Researcher: The target is a DUF362 domain-containing protein from a Thermoprotei archaeon.
Target sequence: MSAVPVYICRRGRAESLAKRLSKTLSCELTVKKPLEFIREVLKGKPEYRLVLVKNVSTFLNSDYGEPLEALTWLKRAIRKLRESTIILEVGEFRLELPELTQVTVEGLPIGFRDWKGTRDLKEYYNIKPADCIRVIVT
Starting antibody, heavy and light variable domains: VH: QVQLVQSGAEVQKPGASVKVSCKASGYTFTSRSINWVRQATGQGLEWMGWMNMKRGNAGYAQKFQGRVTLTRNTSISTAYMELTSLRSEDTAVYYCATYDYYREDDGFPFDYWGQGTLVTVSS VL: DIQLTQSPSSLSASVGDSVTITCRASQGEIDEYAWYQQRPGKVPEVLIYAVSKLQSGVPSRFSGSGSGTDFTLTISSLQPEDVATYYCQKKFLALATFGQGTRLEIK

Predicted starting complex, target first:
Amino acid sequence: MSAVPVYICRRGRAESLAKRLSKTLSCELTVKKPLEFIREVLKGKPEYRLVLVKNVSTFLNSDYGEPLEALTWLKRAIRKLRESTIILEVGEFRLELPELTQVTVEGLPIGFRDWKGTRDLKEYYNIKPADCIRVIVT
Amino acid sequence: QVQLVQSGAEVQKPGASVKVSCKASGYTFTSRSINWVRQATGQGLEWMGWMNMKRGNAGYAQKFQGRVTLTRNTSISTAYMELTSLRSEDTAVYYCATYDYYREDDGFPFDYWGQGTLVTVSS
Amino acid sequence: DIQLTQSPSSLSASVGDSVTITCRASQGEIDEYAWYQQRPGKVPEVLIYAVSKLQSGVPSRFSGSGSGTDFTLTISSLQPEDVATYYCQKKFLALATFGQGTRLEIK
């Protein structure tokens, strides 16, 4: 099972991080809704270097299926983009510290791994841990 | 034990409507969606639509859009399927079905089915 | 709108035979596939889910495989109780589609 690093950001901060990463990486930012992202990636069409997936919390709690089913499809798509930088825009998340390996998005205990990389986000981009975290999808 | 118990057989005339109920027990009703599938006599399975029992939103197969309405009453753990403008080709057994979405292995098959409700549309 | 076409529509085989039923999707790569058995007069029951995973309580003579647009159910060492109609299903999030079915009879 391959591990993929992903940023999880609150609304507003997701766009801010995405724009700053676009400059830092000198690459085009691609913005997608969750269903577009999933369908395009799983069909193998796009080669995204930097992608912002908007409104993920709404997708997980929405009309597309049960929340964990929707998350399963999102994780399948993320796992296909091993060389991309992926930012998920959410409404609310919590990192359960320090012994937990879970991130909770909109009250869902999602199988994302330990929080990482938040210190460099603060130092380089002035983004606080409460606003964005870097996690591993396994 | 997850159990889905449906209302009894119905006979209707063309142009009428029918409403089939599906009462759930053995789990928290709002924790799982309910799907509706029909099967005309001697024919295959045909997915009709889906409803999230907590939020109350629904989606429908294109063939049934505009004629089927899914509803629920969470206080009595019951889902409903209403089909309008009935025709003879709507004669079928109608099933409700659900699945356990807490599976760790990425699969969401319909592993719990109601007993079926025969709806007969005859002129 | 995804269509599933099963083949064959019906088949007849002897006890002990190995049989294969195929399911072809009109579009590939969005892929949660399951296989259901419906015995005469009974409700459908899951055999295989997630393409190849065996549902609890299902005999190991049933197996599933496939990728892209082509998926198969194999029944090895056919038994008399396997007389049924078999359906493939494709599911993407909440959206589901069934194949038209394959009727299996024993000679």
Structures and binding effects alike are computed, not measured, and may be wrong.

Researcher: Numbering runs sequentially along each chain. The first substitution is heavy D to G at position 106, in CDR-H3. Up, down or flat: predicted binding after it?

Modeller: Flat, by prediction, so the starting design remains the running best. Heavy D106 makes only slight contact with target R76, and heavy G106 makes only slight contact with target T72 and R76. Elsewhere, heavy R55 gains an H-bond to target N61. Since D106 contributes little here, losing its charged side chain probably costs little.

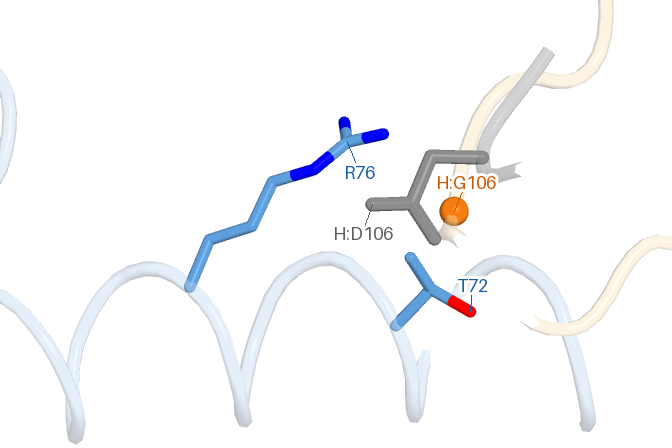
Heavy D to G at position 106, with the old side chain in gray, the new residue in orange and target T72 and R76 in blue. These views use one predicted model apiece and draw its polar contacts as dashes; a bond that most other predictions lack is treated as absent in the text.

Researcher: Next is heavy R to D at position 32, in CDR-H1. Any predicted binding penalty?

Modeller: Yes, a penalty is predicted, and R32 stays. In the running best, heavy R32 lightly touches target E66, in a loop. The variant gives no reliable pose, so its new contacts can't be described. A likely reason is charge: arginine is positive and suits an acidic neighbour, while aspartate is negative and would tend to repel it.

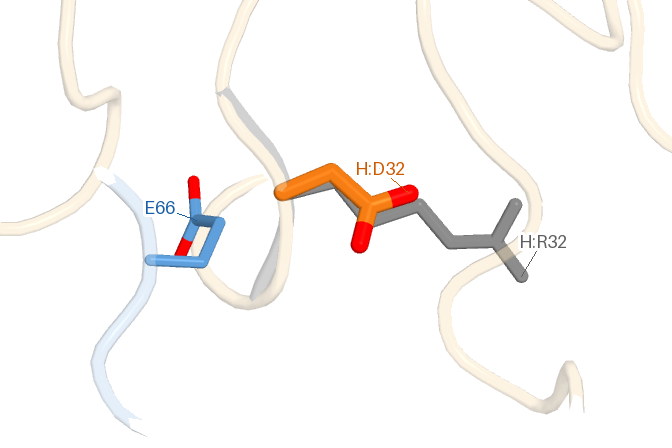
Heavy R to D at position 32, with the variant laid onto the earlier design's pose beside target E66.

Researcher: Now light L to R at position 95, in CDR-L3. Is the variant predicted to bind the target less well than the running best?

Modeller: No, it is predicted to bind just as well, which leaves the running best unchanged. Neither light L95 nor light R95 has a steady contact with the target. The one recorded loss is elsewhere: light I30 no longer packs against target W73. Position 95 seems to lie outside the working contact area, which would explain why even a change from greasy to charged matters so little.

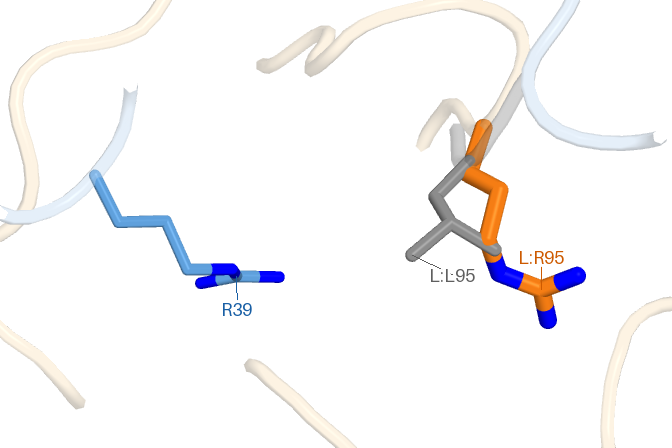
Light L to R at position 95, with target R39 drawn.

Researcher: Back to heavy position 106, this time D to M. Is that harmful or helpful to the modelled complex with the target?

Modeller: Neither; it is predicted to be roughly neutral, and D106 is kept. Both heavy D106 and heavy M106 only graze target R76. Two light-chain contacts disappear, I30 with target W73 and F92 with target R39, yet the predicted binding holds. As with glycine, the likely reason is that this side chain does little in the starting pose.

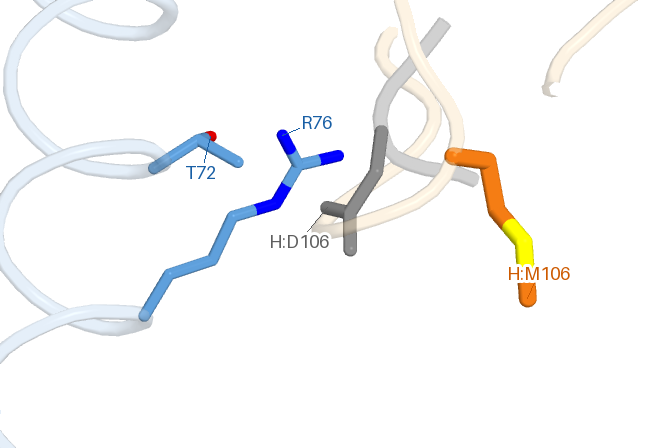
Heavy D to M at position 106, near target T72 and R76.

Researcher: Heavy F to S at position 108, also in CDR-H3. Does it make the predicted binder–target association less stable?

Modeller: Yes, much less stable by prediction, so F108 stays. Heavy F108 packs against target L68, E69 and T72, all on one helix. With serine there, no dependable pose emerges. Serine is small and polar, so it probably can't replace the broad hydrophobic surface that phenylalanine lays over this helix.

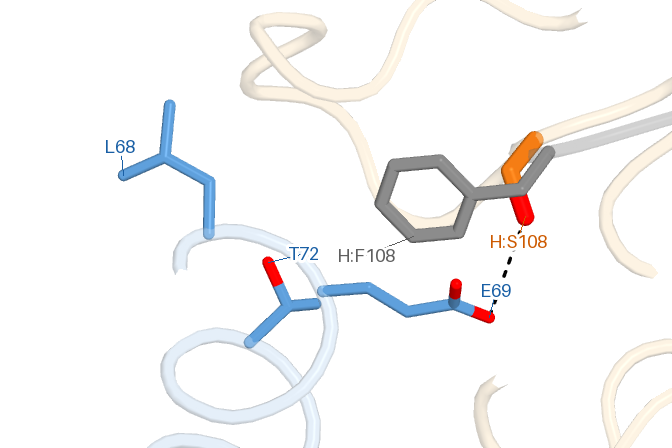
Heavy F to S at position 108, facing target L68, E69 and T72.

Researcher: Light A to T at position 94, in CDR-L3. Is it expected to be affinity-enhancing or affinity-reducing?

Modeller: Expected to be reducing, and A94 is retained. Light A94 forms a backbone-to-backbone H-bond with target Y64, in a loop. The threonine variant yields no trustworthy pose, so whether that bond survives is unknown. Threonine's extra bulk may disturb a place where the two backbones come close.

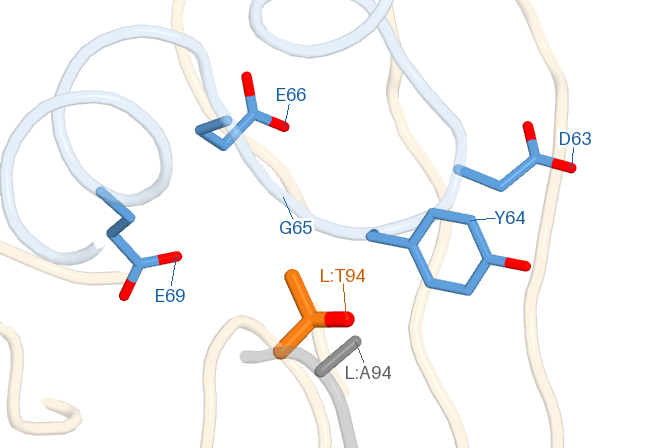
Light A to T at position 94, among target D63, Y64, G65, E66 and E69.

Researcher: Heavy S to H at position 33, in CDR-H1. Up, down or flat: predicted binding?

Modeller: Down, by prediction, and S33 stays in the running best. Heavy S33 packs against target E66 and also H-bonds to it through its own backbone. No reliable pose is available for heavy H33. Histidine's ring is much larger than serine's side chain, so it may not fit so close to the loop.

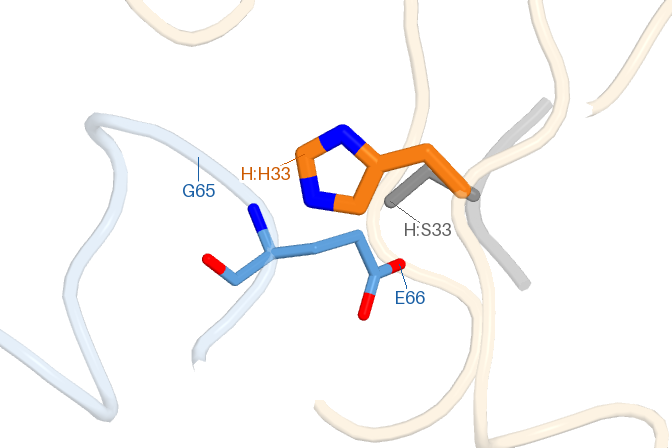
Heavy S to H at position 33, beside target G65 and E66.

Researcher: Two substitutions together now: heavy Y to R at position 101, in CDR-H3, and light F to I at position 92, in CDR-L3. Any predicted binding penalty from the pair?

Modeller: Yes, a large one is predicted, and neither substitution is carried forward. Heavy Y101 packs against target L68. Light F92 covers more ground, packing against target L35, I38, R39 and W73 across two helices. The double variant has no dependable pose. Charged arginine suits a leucine poorly, and isoleucine lacks phenylalanine's aromatic ring, but the share of the loss owed to each can't be separated.

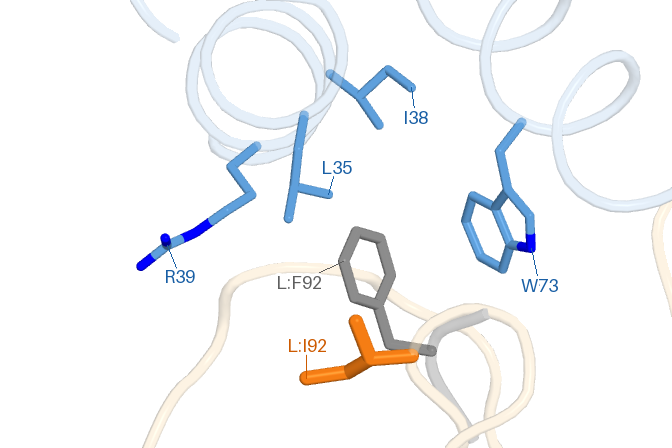
Light F to I at position 92, one of the paired substitutions, with target L35, I38, R39 and W73.

Researcher: Heavy N to S at position 52, in CDR-H2. Does this variant bind the target less well than the running best, by prediction?

Modeller: No, it is predicted to bind better, and S52 joins the running best. Heavy N52 only brushes target G65 and E66, whereas heavy S52 H-bonds to E66. Nearby, heavy R55 gains a salt bridge with target E66, an H-bond to the backbone of G65 and packing against P67. There are losses too: the backbone H-bond from heavy S33 to E66, heavy Y99's packing on E66, and light I30's on W73. The new pairing of opposite charges between R55 and E66 plausibly outweighs them.

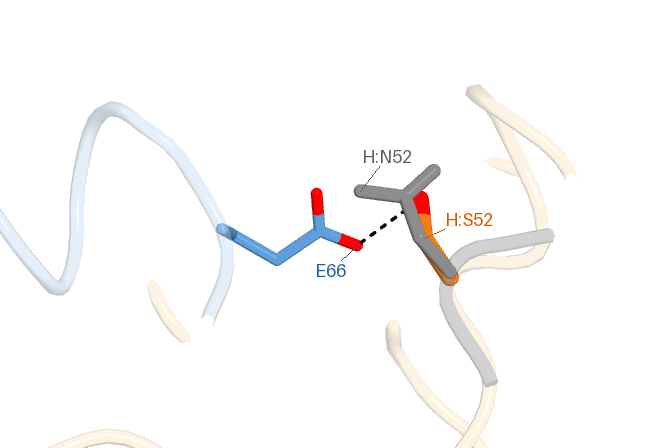
Heavy N to S at position 52, with the old binder laid onto the new pose near target E66.

Researcher: With heavy S52 in place, take heavy D to G at position 106 together with light A to G at position 94. Harmful or helpful to the modelled complex?

Modeller: Harmful, by prediction, so both D106 and A94 stay. In this newer pose heavy D106 does more than before: it packs against target T72, forms a salt bridge with R79 and makes a backbone H-bond to R76. Heavy G106 only skims T72 and R76. Light A94 loses its backbone pairing with target Y64, and G94 keeps just light contact with Y64, G65 and E69. Light I30 also leaves target L42 and K43, while heavy S33 regains packing on E66. The lost charge pairing and backbone bond may both matter, but the pair can't be split.

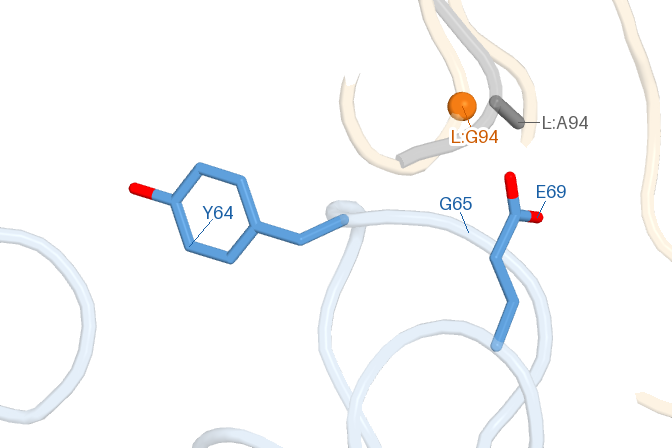
Light A to G at position 94, one of the paired substitutions, near target Y64, G65 and E69.

Researcher: Light I to F at position 30, in CDR-L1. Does it make the predicted association less stable?

Modeller: No, stability is predicted to be about the same, and I30 remains. Light I30 packs against target L42 and K43; light F30 packs against L42 and W73. One hydrophobic side chain replaces another, and the swap of neighbours appears to balance out.

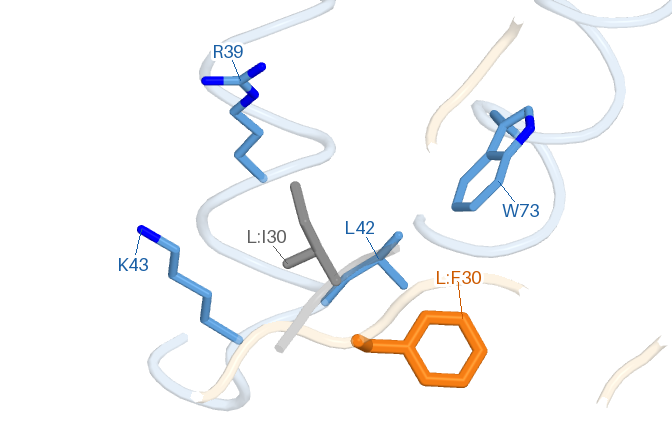
Light I to F at position 30, around target R39, L42, K43 and W73.

Researcher: One position along in CDR-L1, light D to G at position 31. Is it expected to be affinity-enhancing or affinity-reducing?

Modeller: Expected to be enhancing, and G31 joins heavy S52 in the running best. At position 31 itself little changes, since both aspartate and glycine barely meet target W73. The recorded gain is next door, where light E29 forms a salt bridge with target K43. That attraction between opposite charges may account for some of the improvement, though the contacts don't show how G31 brings it about.

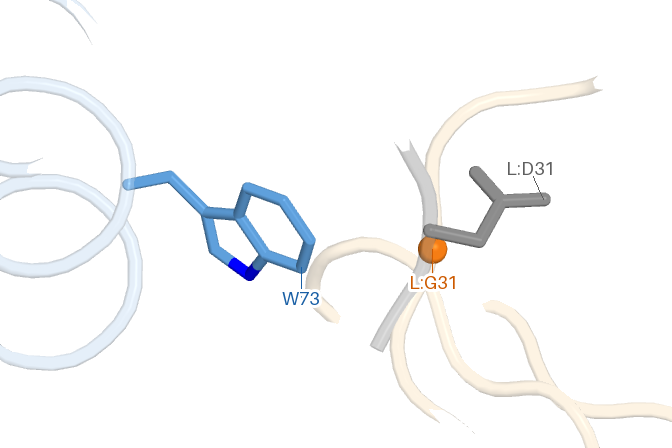
Light D to G at position 31, close to target W73.

Researcher: Another pair, both in CDR-H3: heavy Y to L at position 99 and heavy G to S at position 107. Up, down or flat: predicted binding?

Modeller: Up, by prediction, and both substitutions are carried forward. The contacts don't readily explain it. Heavy Y99 packs against target E69 and H-bonds to it; heavy L99 keeps only the packing. Heavy G107 slightly touches target R76, and S107 has no steady contact. Elsewhere, heavy D106 gains packing on target T72, while light E29 loses a salt bridge with R39. Neither substitution can be given the credit on its own.

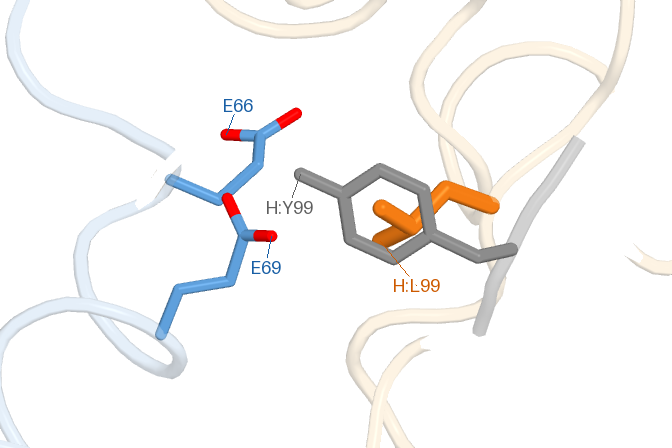
Heavy Y to L at position 99, one of the paired substitutions, with target E66 and E69.

Researcher: Light E to D at position 32, in CDR-L1. Any predicted binding penalty?

Modeller: None, and no bonus either, by prediction; E32 stays. Light E32 packs against target W73 and forms a salt bridge with R76, and light D32 does both as well. The two residues carry the same negative charge, which is probably what this spot needs most.

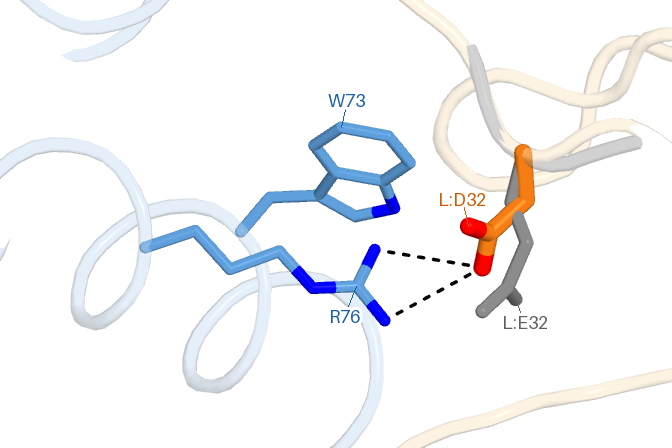
Light E to D at position 32, with target W73 and R76.

Researcher: Light K to S at position 91, in CDR-L3. Is this variant predicted to bind less well than the running best?

Modeller: Yes, far less well by prediction, so K91 is kept. Light K91 forms a salt bridge with target E69; light S91 merely touches W73. Other contacts go too: heavy W50's H-bond to the backbone of target D63, heavy L99's packing on E69, and light A94's backbone bond with Y64. Serine has no charge to pair with E69, which likely explains much of the loss.

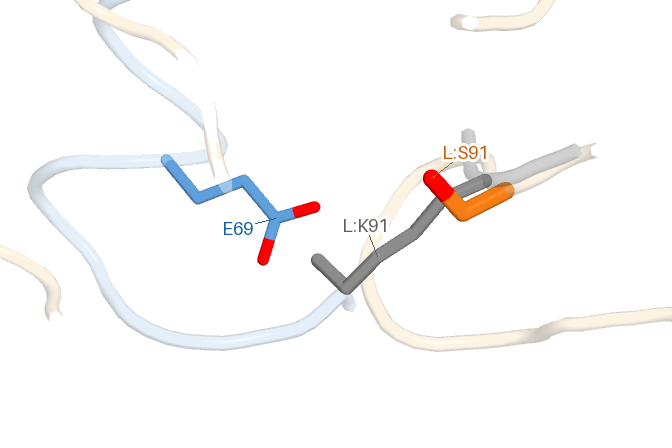
Light K to S at position 91, opposite target E69.

Researcher: Last, light V to I at position 51, in CDR-L2. Harmful or helpful to the modelled complex?

Modeller: Neither; it is predicted to be roughly neutral, and V51 stays. Neither residue has a steady contact with the target, and both are hydrophobic, so little change is unsurprising.

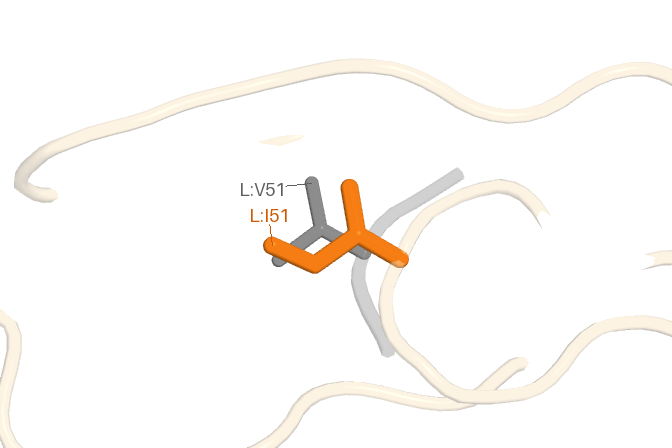
Light V to I at position 51, with no target residue close enough to draw.

Researcher: Which design is the overall best, then?

Modeller: The one carrying heavy S52, L99 and S107 with light G31. It is predicted to bind far better than the starting antibody.
Final antibody, heavy and light variable domains: VH: QVQLVQSGAEVQKPGASVKVSCKASGYTFTSRSINWVRQATGQGLEWMGWMSMKRGNAGYAQKFQGRVTLTRNTSISTAYMELTSLRSEDTAVYYCATLDYYREDDSFPFDYWGQGTLVTVSS VL: DIQLTQSPSSLSASVGDSVTITCRASQGEIGEYAWYQQRPGKVPEVLIYAVSKLQSGVPSRFSGSGSGTDFTLTISSLQPEDVATYYCQKKFLALATFGQGTRLEIK

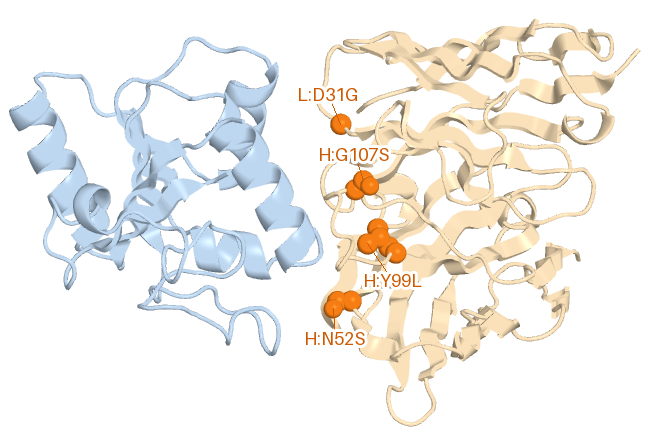
The whole final complex, with the target in pale blue, the binder in pale orange and the substituted side chains as orange spheres.

Researcher: What do the predictions say this target wants from a binder?

Modeller: They favor hydrophobic side chains over the helices and well-placed charges around them. Heavy F108 should stay large and hydrophobic against target E69 and T72; serine there is predicted to be very costly. Light F92, on target L35, I38, R39 and W73, and heavy Y101, on E66 and L68, look worth keeping, though they were only changed together. Light position 30 accepts isoleucine or phenylalanine.

For charge, light K91 facing target E69 is the clearest need. An acid at light position 32 suits target R76, and either length serves. Around target E66, the predictions favor heavy S52 with R55 nearby, a small residue at heavy 33, and no acid at heavy 32.

Light A94 is best left alone: threonine is predicted to weaken binding, and glycine did so too, though only alongside a change at heavy 106. Heavy 106 tolerates glycine or methionine in the starting design, but that freedom may not carry over to later ones. Light G31 is favored, as is heavy L99 with S107, though only as a pair. Light 51 and 95 offer little to gain from the changes tried.